# Exploring a nanobody interface with a Fictibacillus macauensis protein

Target, a cytoplasmic protein from Fictibacillus macauensis ZFHKF-1 (possibly a single domain): MSFEQEMNTMYQEIAEKVHEIIPVEWERFYFYDNITDDGADIYFFFNTIENPDIYIYSVDLRTKKMVPLNKYKVNYIELYFLSEKLRDIFKKHKQELWYSFTMIVERSGKFKLHYDYTNWDATDYDPSARLMLWEYKYLGAAPTDEDDKEIVEQYLKEYPHNPI

Starting nanobody: QVQLVESGGGLVQAGGSLRLSCTASGRTDSLASMAWFRQAPGKERDRVSAILLVLGVTWYHDSVKGRFTISRDNAKNTVYLQMNSLKPEDTAVYYCAAAGFDGDWDEEDYAYWGQGTQVTVSS

Co-folded model of the target and the binder:
């Protein structure tokens, strides 16, 4: 299989798994993974047809007891394996390795893909700041306090192409 | 390369039904979604319905919800649009379109289009 064919297979498998996890009729979801030698961070956000202005964080499926804890853990492990497999396809084909990946799927039939080659663990941006910057870029979540506003301003000054 | 071939258009009385078919050929494993669009005379082209091919998840424009049903036969690389309770305002050229996976979040486009099939609903 070509590099493109292997990537397309992985996009479909990731989308299938996220779709299986979401317990309601979604309109759009955003899948994120960050894969480093030291670990992984994987989540998604989705809105619903009934409440399209509200995004639900996948971690809240666990913390608000919307799914059993053991099912949540199995789902996370499966998404992790799919994320690692996607990155391994890049290694197999001798492509530049990314550190994070965002996939956007719309019920109306659009897919958007973004690879981020920045090693955020080597920067001063901690995981909390990265999540806030990601929500700002993809969900339009404007920062509400002055510390978060300063982080966004500094980020866009240092990284004007917004690589997240 | 993907080619899309449509069939099933025609003339029908209001309240009637038609079924459109769109068969994809070529590198169909590169496709993520297929959709039906329509363009009435003097109007912009509008998306009528869409289906995500692997997930089977469907989308409908509000003007056709409950009357139109999109479905797929992945083995035949074919999507269908079942159009029931047709109204004169459904009169348009209907286009099949297909999209692959996008590498940039700023690009929105169906890369492949059929030639269109006329649907005419008489009162």
């Amino acid at each position: 299989m070509s590099f493109e064919q292997e990537m397309n297979t992985m996009y479909q498998e990731i989308a299938e798994k996220v779709h299986e996890i979401i317990p309601v009729e979604w309109e759009r979801f955003y899948f994120y993974d960050n894969i480093t030698d030291d670990g992984a961070d994987i989540y998604f956000f989705f809105n619903t047809i009934e409440n399209p202005d509200i995004y639900i964080y996948s971690v809240d499926l666990r913390t608000k007891k919307m799914v059993p804890l053991n099912k949540y853990k199995v789902n996370y492990i499966e998404l992790y394996f799919l994320s690692e497999k996607l990155r391994d396809i890049f290694k197999k084909h001798k492509q530049e390795l990314w550190y994070s990946f965002t996939m956007i799927v719309e019920r109306s039939g659009k897919f958007k893909l973004h690879y981020d080659y920045t090693n955020w663990d080597a920067t001063d941006y901690d995981p909390s700041a990265r999540l806030m910057l990601w929500e700002y870029k993809y969900l339009g979540a404007a920062p509400t306090d002055e510390d978060d506003k300063e982080i966004v301003e500094q980020y866009l000054k240092e990284y004007p192409h917004n690589p997240i | 390369q993907v080619q899309l071939v449509e069939s099933g258009g025609g003339l029908v009385q209001a309240g009637g039904s038609l079924r459109l078919s769109c068969t994809a050929s070529g590198r169909t494993d590169s496709l993520a979604s297929m959709a039906w669009f329509r363009q009435a005379p003097g109007k912009e082209r509008d998306r009528v319905s869409a289906i995500l091919l692997v997930l089977g998840v469907t989308w409908y424009h509000d003007s056709v919800k409950g009357r139109f049903t999109i479905s797929r036969d992945n083995a035949k690389n074919t999507v269908y649009l079942q159009m029931n309770s047709l109204k004169p305002e459904d009169t348009a050229v209907y286009y099949c379109a297909a999209a692959g996976f996008d590498g940039d979040w700023d690009e929105e486009d169906y890369a492949y289009w059929g030639q269109g099939t006329q649907v005419t609903v008489s009162s």

The site combined a helical stretch of the target, around Q5 to H19, with a short loop and strand running from R107 to K112. The nanobody's three binding loops, CDR1 to CDR3, all touched it.

All structures and binding effects here were predicted by computation, and none was measured. Numbering is sequential along each chain rather than following an antibody scheme, and residues belong to the nanobody unless assigned to the target.

## 1. F101L

The calculation strongly disfavored F101L relative to the start, which remained the working design. In CDR3, F101 had packed against target N8, Y11, Q12 and F111, bridging helix and strand. The mutant had no reliable pose, suggesting that leucine could not replace the broad aromatic ring.

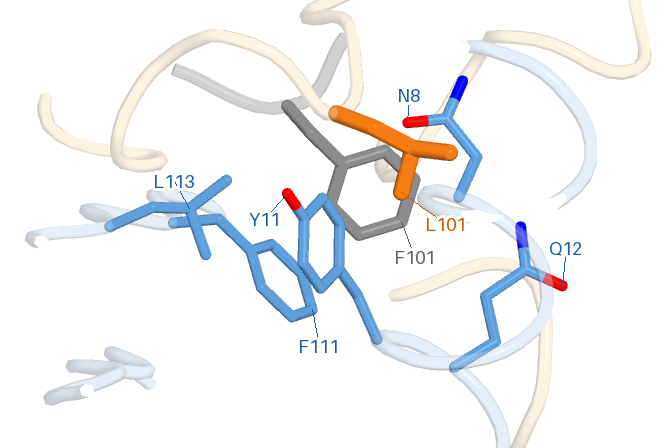
F101L laid onto the earlier pose, with the old side chain gray, the new one orange and target residues, including Y11 and F111, blue. These views use one predicted model apiece and draw its polar contacts as dashes; some don't hold up in repeat predictions, and the text doesn't count them.

## 2. V54L + V57F

V54L + V57F scored far below the working design. In CDR2, V54 had rested against target Q12 and E16, and V57 against target R107. Larger side chains may have crowded these contacts, but the mutant's placement was uncertain and neither substitution could be singled out.

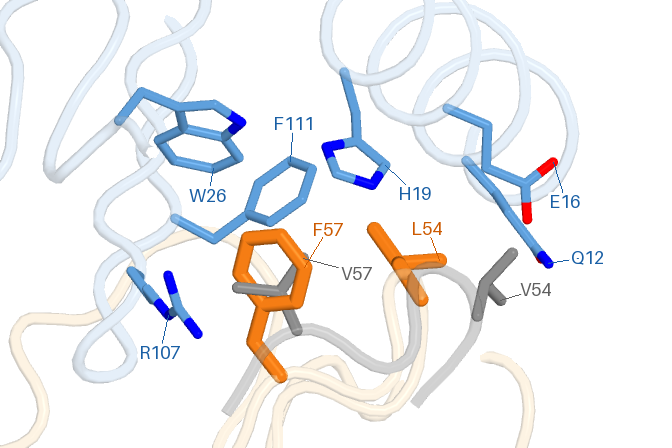
V54L + V57F near target Q12, E16, H19 and R107.

## 3. F101I

F101I was predicted to be highly damaging. Isoleucine kept the position hydrophobic, yet no dependable arrangement replaced the ring's packing on target Y11 and F111. As with leucine, hydrophobicity alone seemed insufficient without phenylalanine's size and flatness.

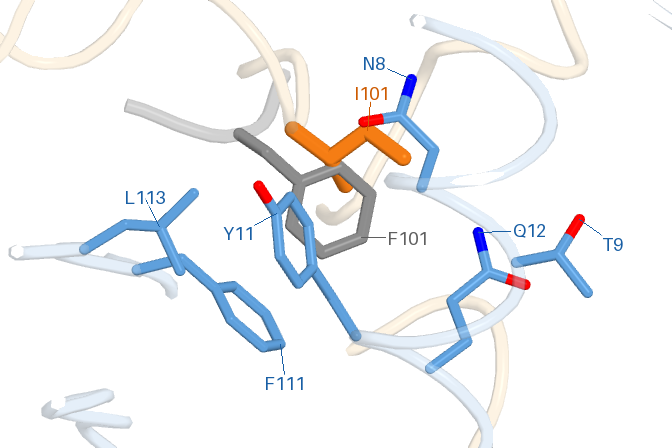
F101I laid onto the earlier pose beside target N8, Y11, Q12 and F111.

## 4. L55G + E107I

For L55G + E107I, the predicted effect was strongly negative. L55 had lain against target E16, H19 and W26, while E107 made a backbone hydrogen bond to target K112. Glycine removes the packing side chain and loosens the loop, a plausible but unisolated reason why no clear pose emerged.

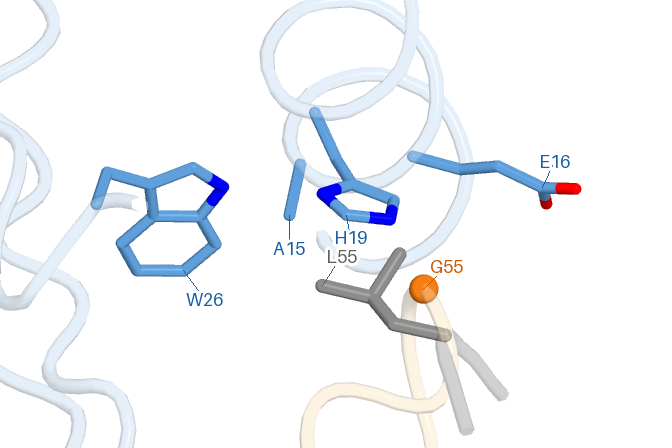
L55G beside target A15, E16, H19 and W26.

## 5. S33W + E107R

S33W + E107R was much less likely to bind, by the model. S33, in CDR1, had touched target G109 and hydrogen-bonded to its backbone. Tryptophan may have been too bulky there, while arginine reversed a charge near target K112. The mutant could not be placed well enough to distinguish these explanations.

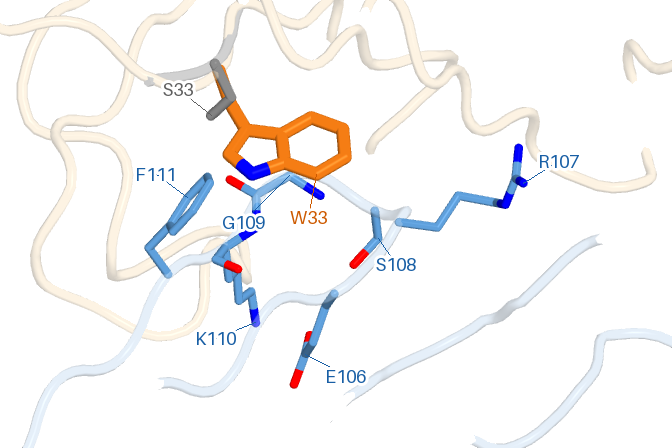
S33W overlaid on the earlier pose near target S108, G109 and K110.

## 6. L55H + E107W

The calculation heavily disfavored L55H + E107W, leaving its new contacts unresolved. The more polar histidine may have matched the patch around target W26 less well than leucine did. Alternatively, tryptophan may have disturbed the CDR3 backbone beside target K112.

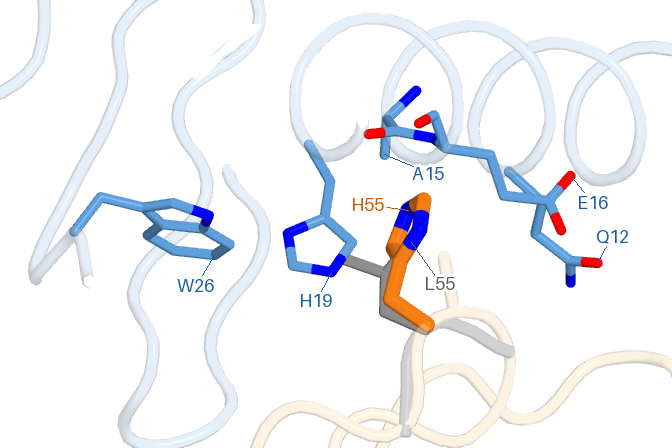
L55H overlaid on the earlier pose near target E16, H19 and W26.

## 7. F101N

F101N scored far below the working design, which was still the starting sequence. No convincing complex emerged. Small, polar asparagine probably could not fill the space beside target Y11 and F111, consistent with leucine and isoleucine also falling short of the ring.

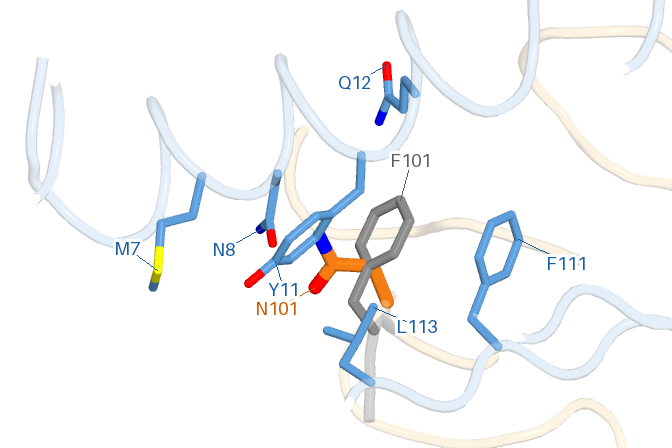
F101N laid onto the earlier pose among target N8, Y11, Q12 and F111.

## 8. W105L

W105L was predicted to be advantageous and became the working design. In CDR3, W105 had packed against target K112 and K137, with a backbone hydrogen bond to the former. Leucine kept only the packing on target K112. These contacts did not explain the gain, although a smaller side chain may have let the loop settle more comfortably.

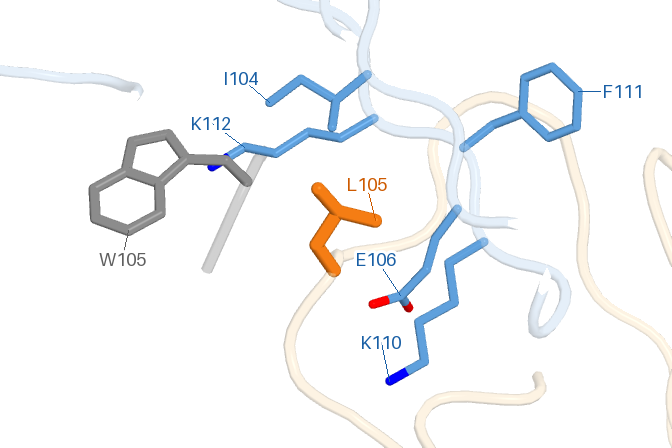
W105L, with the old binder laid onto the new pose, near target I104, E106 and K112.

## 9. R27K + S33K

Added to the W105L design, R27K + S33K had a strongly negative predicted effect. R27 had formed a salt bridge with target E4, and S33 had sat against target G109. Lysine preserved the charge at 27 but added length and charge at 33. Crowding there was plausible, though the paired changes and uncertain pose left the cause open.

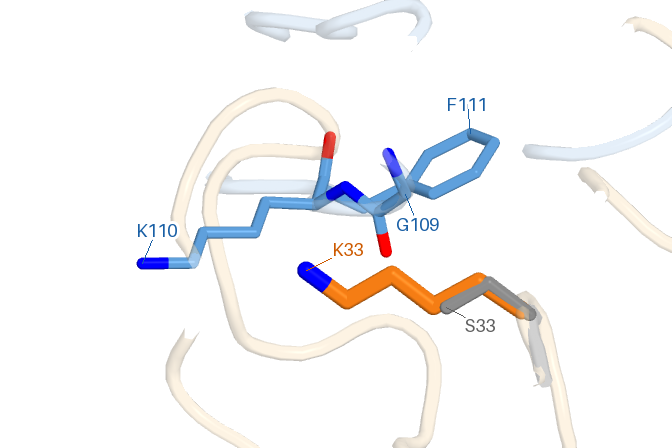
S33K superimposed on the earlier pose beside target G109, K110 and F111.

## 10. A50L

A50L made the nanobody far less likely to bind, by the model. Alanine had nestled against target S108, whereas the mutant lacked a trustworthy placement. This close approach to the target loop probably left room for little more than a methyl group.

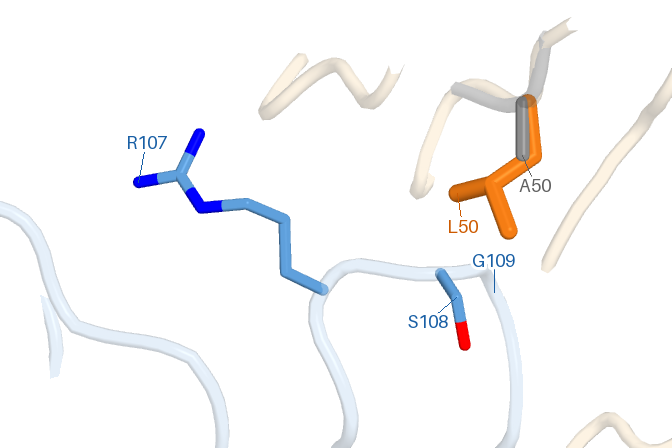
A50L overlaid on the earlier pose beside target R107, S108 and G109.

## 11. D104W

D104W was predicted to be severely damaging. D104 had no persistent target contact and the mutant had no settled pose, so contacts offered no explanation. A large aromatic group in place of aspartate may have altered the shape of CDR3.

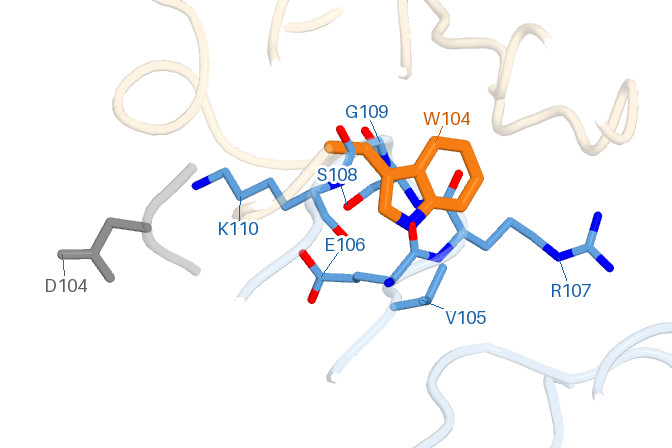
D104W laid onto the earlier pose, with target V105 through K110.

## 12. F101I + E107Y

F101I + E107Y scored far below the working design. E107 now only grazed target K110, while F101 still bridged the target's helix and strand. The new contacts were unclear, but F101I alone had already been disfavored, and tyrosine did not rescue it.

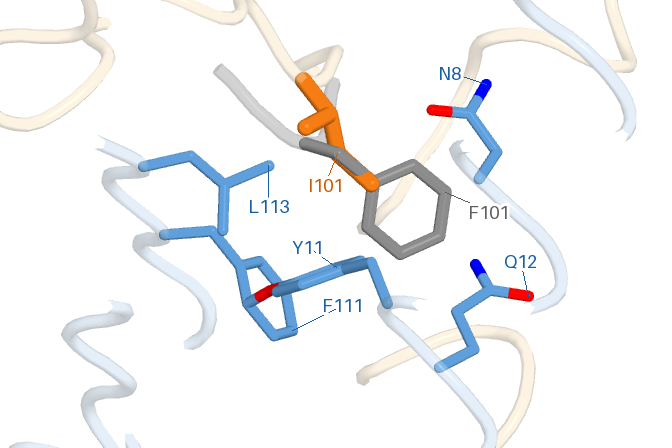
F101I beside target N8, Y11, Q12 and F111.

## 13. V57W

The calculation strongly disfavored V57W. Valine had fitted against target H19 and R107, and tryptophan yielded no credible arrangement. Together with the earlier mutant containing V57F, this suggested too little room for an aromatic side chain.

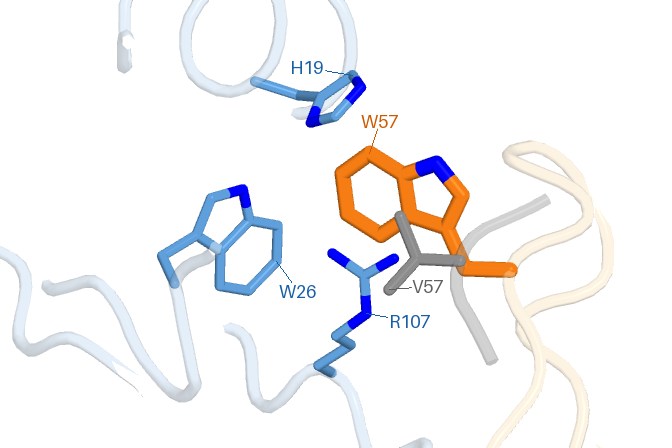
V57W near target H19, W26 and R107.

## 14. F101L + L105I

The predicted effect of F101L + L105I was sharply negative. It removed the ring beside target Y11 and F111 and changed the branching of the side chain touching target K112. No firm pose resulted. Since F101L was disfavored alone, this revealed little about isoleucine at 105.

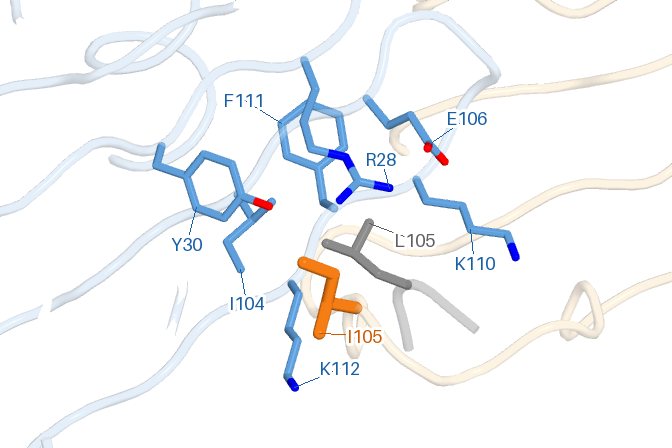
L105I superimposed on the earlier pose near target I104, E106 and K112.

## 15. L55R + W59S

By the model, L55R + W59S was much less likely to bind. L55 had covered target A15, E16, H19 and W26, while W59 lay against target R107 and S108. Arginine could in principle pair with target E16, but no reliable complex supported that. Exchanging two hydrophobic side chains for polar ones probably sacrificed packing.

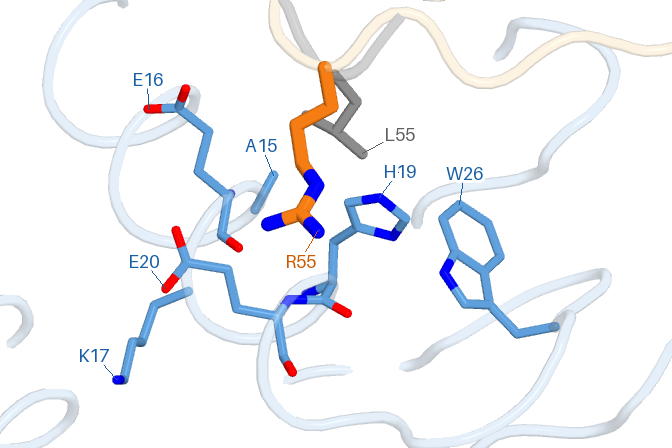
L55R overlaid on the earlier pose near target E16, H19, E20 and W26.

## 16. S33A + L52N

S33A + L52N scored above the working design and replaced it. A33 kept the packing on target G109 but lost serine's hydrogen bond. N52 also stayed against target G109, trading leucine's contact with target F111 for a hydrogen bond to the backbone of target E106.

Elsewhere, V54 gained packing on target F111, and Y110 on target K110. R47 lost its hydrogen bond to the target S108 backbone, V57 its contact with target H19, and W59 its contact with target R107. An amide may suit the exposed backbone near this loop, but neither substitution could be credited alone.

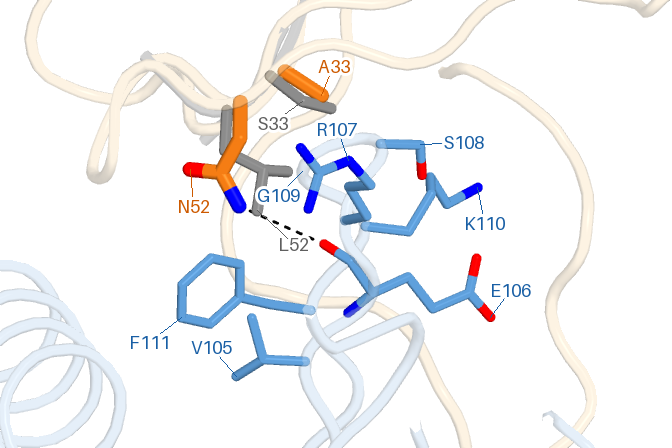
S33A + L52N beside target E106, G109 and F111.

## 17. A33S + G100R

A33S + G100R was predicted to be very damaging and was not kept. A33 had touched target G109, and G100 had just brushed target F111; the mutant's contacts were uncertain. Serine had been accommodated earlier, pointing toward arginine's bulk or the loss of glycine's flexibility, although serine might behave differently alongside N52.

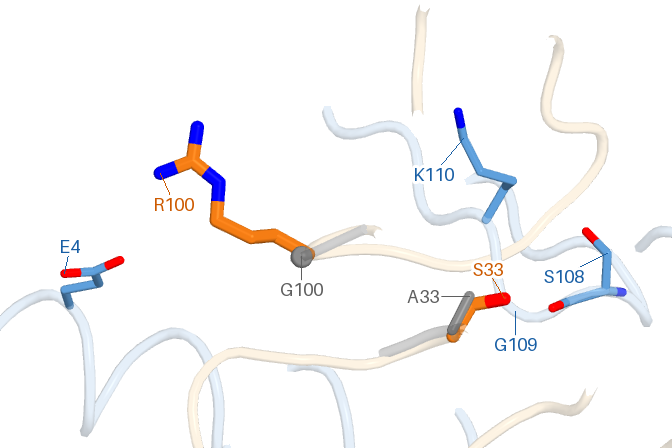
A33S + G100R laid onto the earlier pose near target E4, S108, G109 and K110.

## The resulting design

The best design carried S33A + L52N + W105L and scored far above the start, with a confidently predicted interface.

Final sequence: QVQLVESGGGLVQAGGSLRLSCTASGRTDSLAAMAWFRQAPGKERDRVSAINLVLGVTWYHDSVKGRFTISRDNAKNTVYLQMNSLKPEDTAVYYCAAAGFDGDLDEEDYAYWGQGTQVTVSS

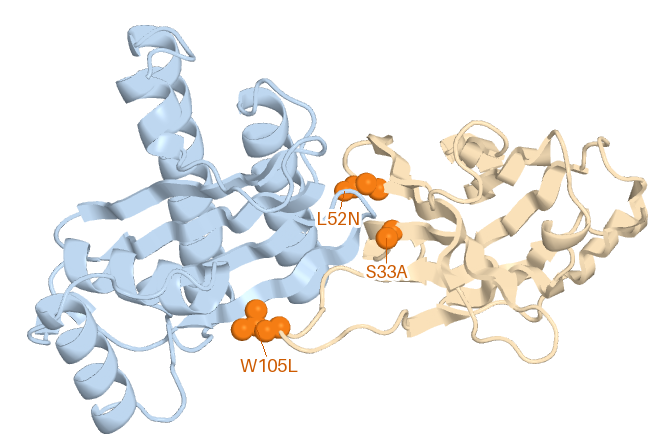
The whole final complex, with the target pale blue, the nanobody pale orange and the side chains changed by S33A + L52N + W105L as orange spheres.

## What this target wants from a binder

The predictions favored phenylalanine at 101, against target Y11 and F111, and leucine at 55, against target H19 and W26. Around the target loop they favored compact side chains: alanine at 50, valine at 57, and alanine at 33 together with a hydrogen-bonding asparagine at 52. Leucine was preferred to tryptophan at 105 and finally lay against target H114 and Y138.

Polar contacts completed the modelled interface. R27 paired with target E4 and D29 hydrogen-bonded to target Q5, while the backbones of T58, G103 and D109 engaged target R107, F111 and K110, respectively.

The predictions argued most clearly against replacing the ring at 101 or adding bulk at 50, 57 or 104. With less certainty, because the substitutions came in pairs, they also discouraged large residues at 33 or 100, and glycine or polar residues at 55.